# Fitting a nanobody to a nuclear transport factor 2 family protein

How does a binder grip a surface where small side chains and exposed backbone lie among glutamates and lysines? This site on a nuclear transport factor 2 family protein from Bacillales spans strands, loops and part of a helix, with charges of both signs to accommodate.

Target sequence: MNQITSETIKTADTWVEFSNQKNLERLSAVTAEKLALEGPKGTGVINHQELGEWMKRANLKLTTIKRYARGQFIVLEQTGTWLNDDDSVKGTGIVFTVFKIADGKVTFLARYDHDKDKAFEVSGLSDEDRIKSEPL

Starting nanobody (VHH): EVQLVESGGGVVQPGGSLRLSCAASGSISDILLMAWYRQAPGKQRELVALIRSTGSTNSADSVKGRFTISRVNAKDTVYLQMNSLRPEDTALYYCYMIGFVTDDADEYWGQGTLVTVSS

All structures and binding changes here are computed, not measured. Numbering is sequential along each chain and follows no antibody scheme. Residues belong to the binder unless assigned to the target. Each mutant is built on, and compared with, the best design so far.

## Mutant 1

What is the expected binding outcome of D103G?

Result: Probably improved binding, and the swap is kept. In CDR3, binder Asp103 sits near the target's own Asp103. Glycine only grazes the target, so the likely benefit is relief from repulsion between negative charges. Ile98 also gains contact with target Thr43.

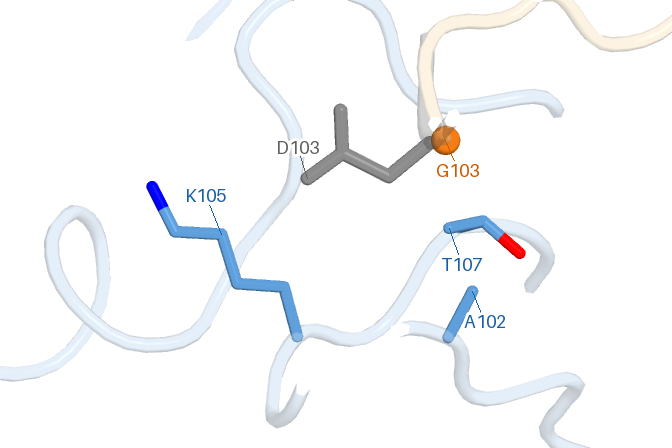
D103G near target Ala102, Lys105 and Thr107, with the old side chain gray, the new residue orange and target residues blue. These views use one predicted model apiece and draw its polar contacts as dashes; a bond that most other predictions lack is treated as absent in the text.

## Mutant 2

Should N58D, F100Y and G103T together make binding worse?

Result: No, predicted binding is better, and all three carry forward. In CDR3, Tyr100 keeps phenylalanine's packing against target Lys100 and Thr107, loses that against target Ala36, and hydrogen-bonds to the target's Thr107 backbone. Thr103 rests on target Ala102, Asp103 and Thr107 without bringing back a charge. In CDR2, Asp58 turns a hydrogen bond with target Lys118 into a salt bridge, but lies near the target's acidic Glu38 and Glu121. No single swap can be credited.

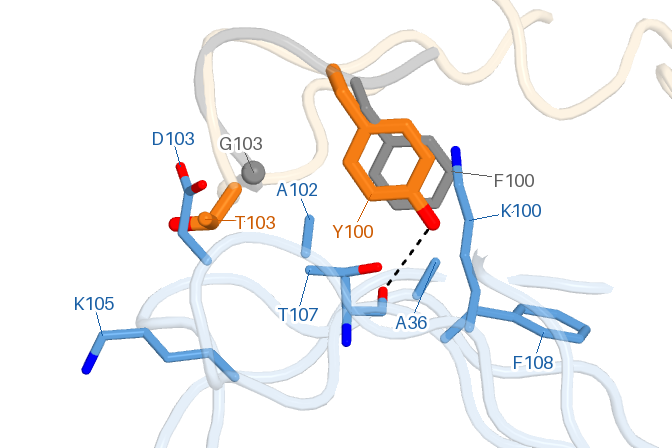
F100Y and G103T beside target Lys100, Ala102, Asp103 and Thr107.

## Mutant 3

Does the L33K, R52K, Y96L mutant lose predicted affinity?

Result: Yes, the predicted loss is large. Lys33 in CDR1 still meets target Thr43, while Leu96 in CDR3 does not. Lys52 keeps the salt bridge to target Glu38 but lacks arginine's packing on target Val122. Tyr37, Thr54 and Ser56 lose hydrogen bonds to the target backbone. Arginine's broad, flat tip may help seat CDR2, though that swap is not isolated.

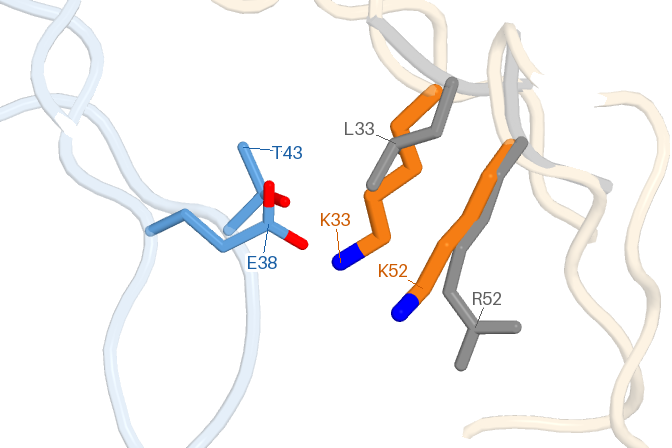
R52K and L33K near target Glu38 and Thr43, with the old binder laid onto the new pose.

## Mutant 4

Does T54L make this a weaker binder?

Result: Not weaker, just equivalent in the prediction, so Thr54 stays. This CDR2 threonine hydrogen-bonds to the backbone of target Glu121 and touches target Gly124. Leucine instead leans on target Ser123, perhaps making up for the missing hydroxyl.

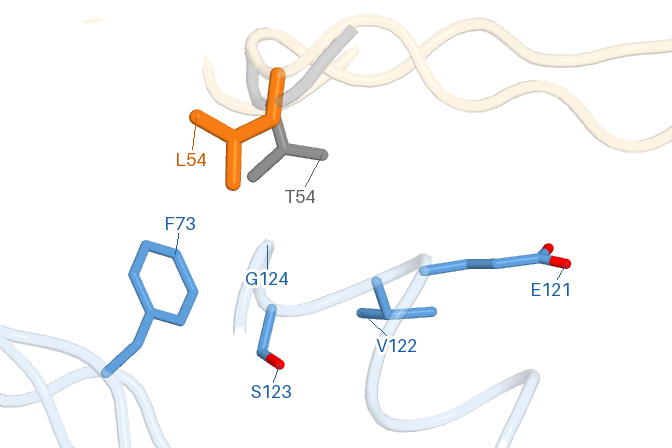
T54L among target Phe73, Glu121, Ser123 and Gly124.

## Mutant 5

What is the expected effect of A105W on binding?

Result: Probably greatly diminished binding. Ala105 in CDR3 pairs its backbone with that of target Lys34, and its methyl group fits against target Ala36 and Val45. The mutant cannot be placed reliably on the target, so its contacts are unknown, but an indole ring is plausibly too big for so close an approach.

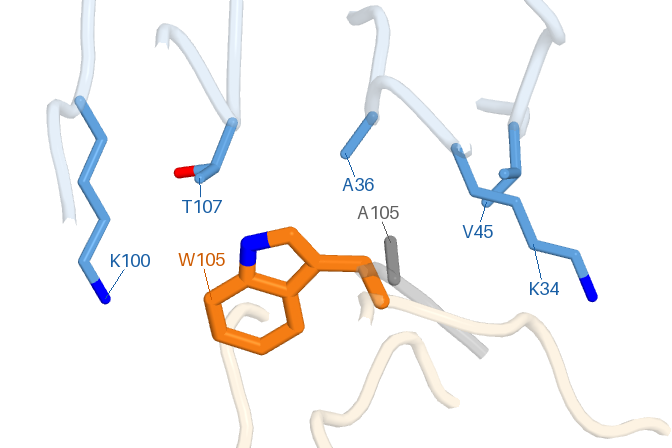
A105W beside target Lys34, Ala36 and Val45.

## Mutant 6

Should the I98T, D104N mutant bind worse than the best design so far?

Result: Yes, it is predicted to bind far worse. In CDR3, Asn104 preserves aspartate's hydrogen bonds to the backbone of target Glu33 and Lys34. Thr98 hardly reaches target Ala36 and Val45, which isoleucine covers, and Tyr96 slips off target Thr43. Lost hydrophobic packing is a reasonable explanation, although removing the charge at 104 may contribute.

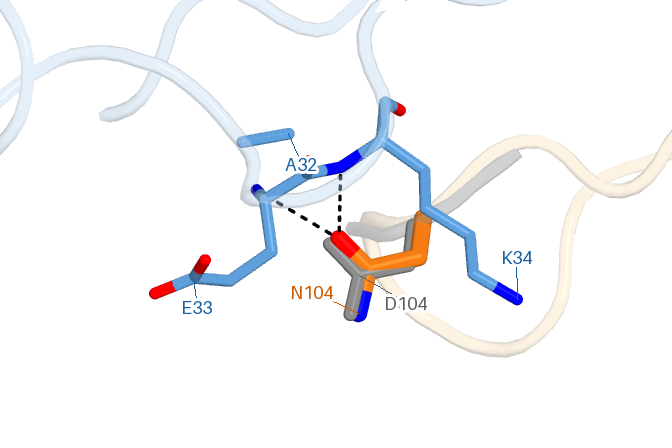
D104N beside target Ala32, Glu33 and Lys34.

## Mutant 7

Does combining Y100K and D104T cost predicted affinity?

Result: Yes, predicted affinity falls sharply, and no trustworthy bound arrangement emerges. The swaps replace the ring lying against target Lys100 with another positive charge, and put a branched side chain where Asp104 engages the target backbone. Either could be disruptive.

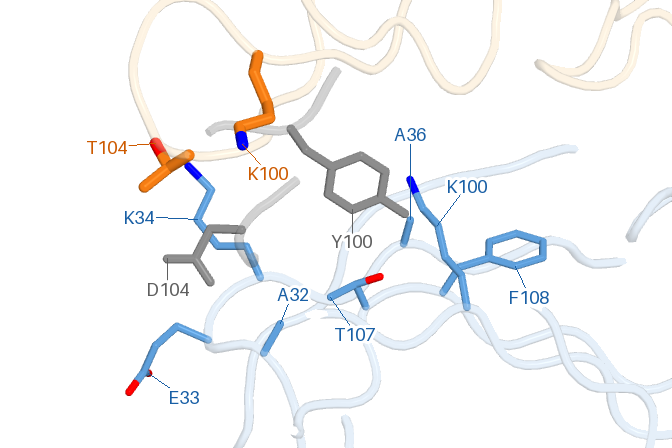
Y100K and D104T laid onto the earlier design's pose, near target Glu33, Lys34, Lys100 and Thr107.

## Mutant 8

Do L33F, L50W and Y100F make a weaker binder?

Result: Yes, a much weaker one is predicted. Phe33 extends leucine's contact with target Thr43 to target Glu38 and Phe108. Trp50 in CDR2, like the leucine it replaces, only skims the target. Phe100 still packs but has no hydrogen bond to the target's Thr107 backbone. That loss may matter, as may the added bulk, since Tyr96 and Ile98 also lose packing.

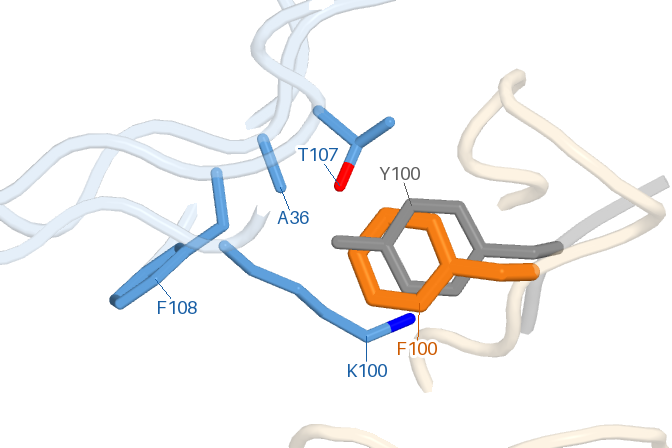
Y100F among target Ala36, Lys100, Thr107 and Phe108.

## Mutant 9

What binding outcome is expected from D58R with D106K?

Result: Probably improved binding, and both swaps carry forward. Position 58 gives up its salt bridge to target Lys118, but arginine pairs with target Glu38, previously a like-charged neighbour, and hydrogen-bonds to the backbone of target Gly39 and Pro40. Arg52 gains a salt bridge to target Glu121. In CDR3, Lys106 forfeits aspartate's salt bridge to target Lys34 and finds no lasting partner. The contacts point toward Arg58, without separating the swaps.

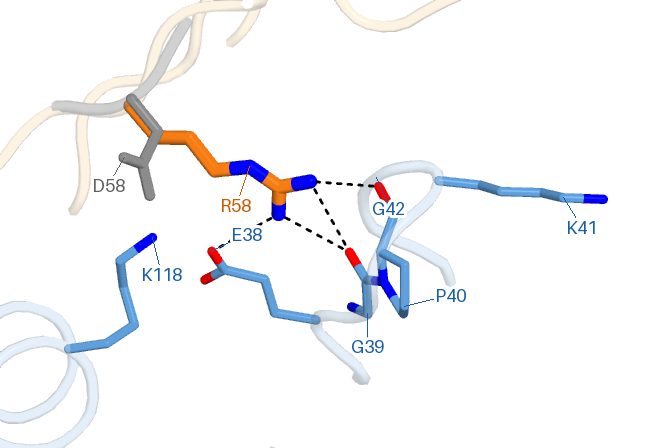
D58R near target Glu38, Gly39, Pro40 and Lys118.

## Mutant 10

Should the L32Q, L50F, I98V mutant bind less well?

Result: Yes, predicted binding is far worse. Gln32 in CDR1 still lies on target Phe108, but offers that ring a polar group. Phe50 gains packing on target Glu38, while the shorter Val98 loses target Ala36. The salt bridge from Arg52 to target Glu121 also disappears. As in mutant 6, shrinking residue 98 is one suspect.

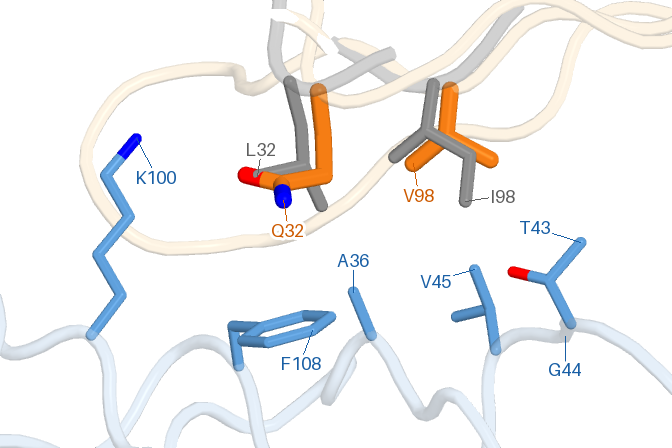
L32Q and I98V near target Ala36, Val45 and Phe108.

## Mutant 11

Does the A105E, E107N mutant lose predicted affinity?

Result: Yes, a great deal is lost in the prediction. Ala105 and Glu107 both rest on target Val45, but the mutant's placement is too uncertain to assign new contacts. A larger, charged residue probably suits alanine's snug, nonpolar spot poorly, though Asn107 may share responsibility.

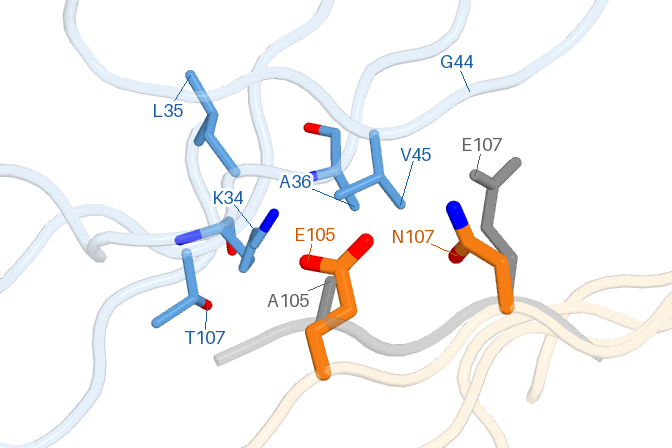
A105E and E107N laid onto the earlier design's pose, near target Lys34, Ala36 and Val45.

## Mutant 12

Would T57S with Y100V weaken the binder?

Result: Yes, it is modelled as much weaker. Position 57 in CDR2 merely brushes target Glu121 with either side chain. Val100 loses all of tyrosine's steady contacts with target Lys100 and Thr107. Short and lacking a hydroxyl, valine is the likelier cause.

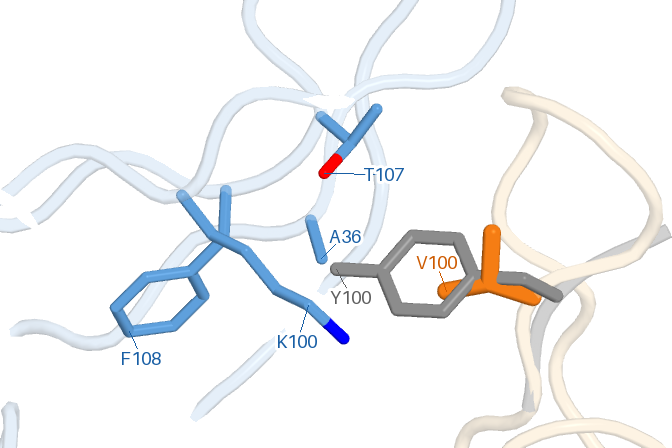
Y100V among target Ala36, Lys100, Thr107 and Phe108.

## Mutant 13

What is the expected outcome of R58Y with T103S?

Result: Probably diminished binding. Neutral Tyr58 loses arginine's links to target Glu38, Gly39 and Pro40 and only grazes target Lys118. Ser103, without threonine's methyl group, makes glancing contacts where threonine packs. Both losses may count.

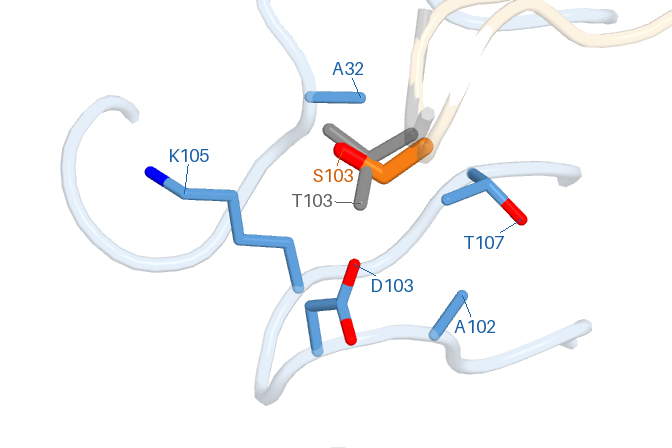
T103S beside target Ala102, Asp103 and Thr107.

## Mutant 14

Should L33T bind worse than the best design so far?

Result: No, predicted binding is about the same, and Leu33 stays. The smaller threonine scarcely reaches target Thr43, but Leu50, Tyr96 and Ile98 now pack there. This may offset losses that include the hydrogen bond from Tyr37 to that target side chain.

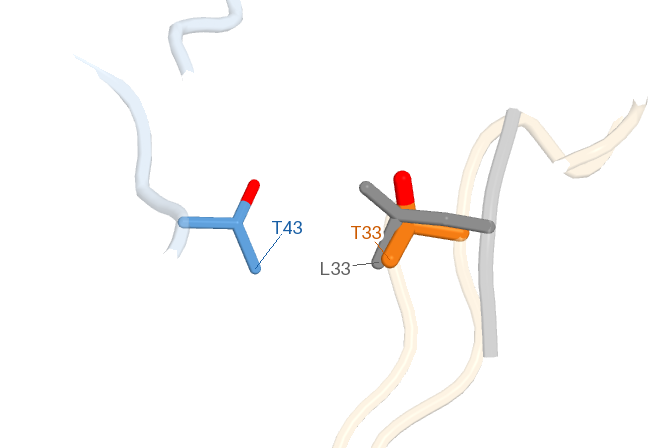
L33T beside target Thr43.

## Mutant 15

Do L32R, R58Y and E107Y lower predicted affinity?

Result: Yes, the computed drop is large, and the bound geometry is uncertain. The swaps put a charge where Leu32 meets target Phe108, remove the arginine paired with target Glu38, and add bulk where Glu107 meets target Val45. Without dependable contacts, the cause remains open.

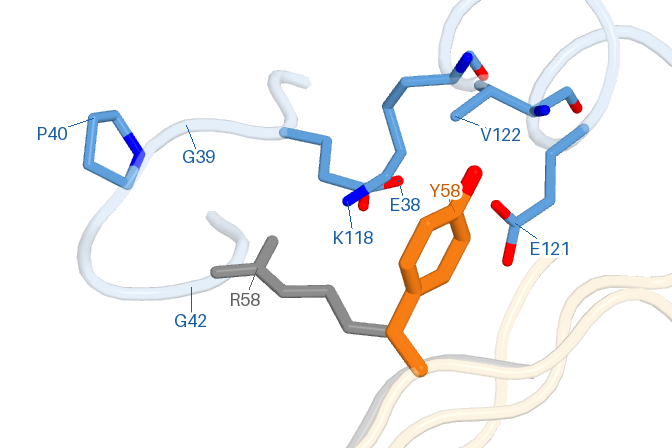
R58Y laid onto the earlier design's pose, near target Glu38, Gly39, Pro40 and Lys118.

## Mutant 16

Does Y96G make this a weaker binder?

Result: Not weaker, just equivalent as modelled, so Tyr96 stays. By now its ring only brushes target Thr43 and Gly44, and glycine makes no stable contact. The side chain apparently adds little to this interface. Ile98 also loses its packing on target Ala36, so that contact alone seems not to be decisive.

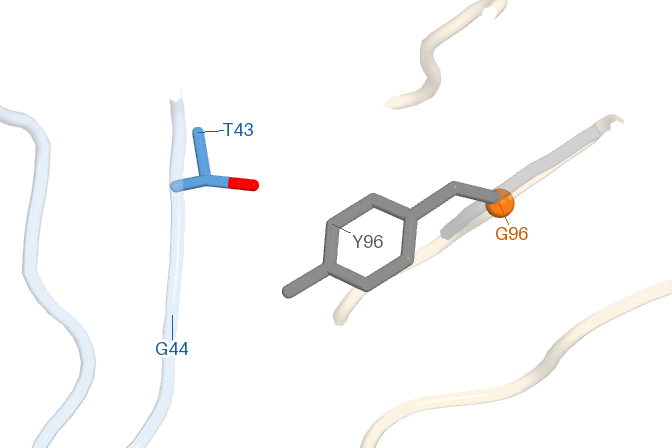
Y96G near target Thr43 and Gly44.

## Mutant 17

What is the expected binding outcome of R58D with G99A?

Result: Probably diminished binding. Asp58 regains the salt bridge to target Lys118 but surrenders arginine's bonds to target Glu38, Gly39 and Pro40, while Arg52 loses its pairing with target Glu121. Neither residue at 99 holds a target contact. This suggests a preference for Arg58, although alanine could also alter the shape of CDR3.

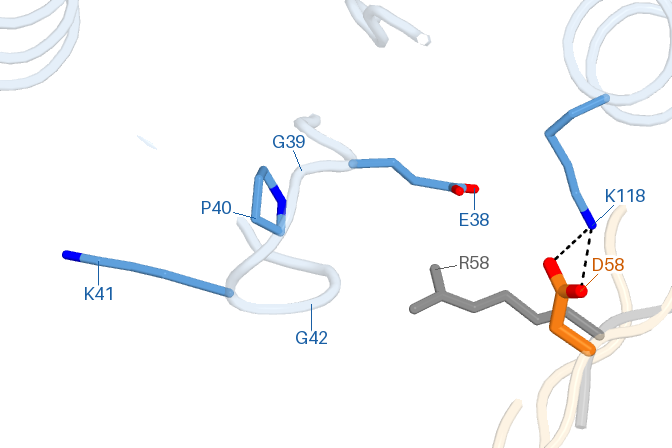
R58D near target Glu38, Gly39, Pro40 and Lys118.

## What this target wants from a binder

The best design overall is mutant 9, which differs from the start by N58R, F100Y, D103T and D106K. It is predicted to bind far better than the starting nanobody, with a confidently modelled interface.

Final sequence: EVQLVESGGGVVQPGGSLRLSCAASGSISDILLMAWYRQAPGKQRELVALIRSTGSTRSADSVKGRFTISRVNAKDTVYLQMNSLRPEDTALYYCYMIGYVTTDAKEYWGQGTLVTVSS

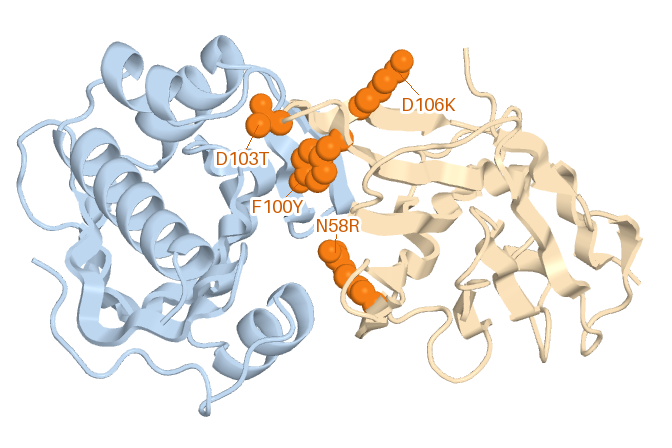
The final complex, with the target pale blue, the binder pale orange and side chains that differ from the start as orange spheres.

In CDR2, the predictions favor arginines at 52 and 58, facing the acidic patch of target Glu38 and Glu121, with Thr54 and Ser56 bonding to nearby target backbone. In CDR3 they favor tyrosine at 100 for packing and hydrogen bonding, an uncharged residue such as threonine at 103, hydrophobic isoleucine at 98, and small alanine at 105, where the backbones meet. Several of these preferences are inferred from combined swaps.

Around this core, Asp104 bonds to the backbone of target Glu33 and Lys34, Asp30 pairs with target Lys100, Leu32 covers target Phe108, and framework Tyr37 hydrogen-bonds to target Thr43. Positions 33, 54 and 96 each tolerate the swap tested alone there, and a salt bridge from 106 appears dispensable.

The predictions argue against a negative charge at 103, bulk at 105, shortening Ile98, replacing Tyr100, or giving up either CDR2 arginine.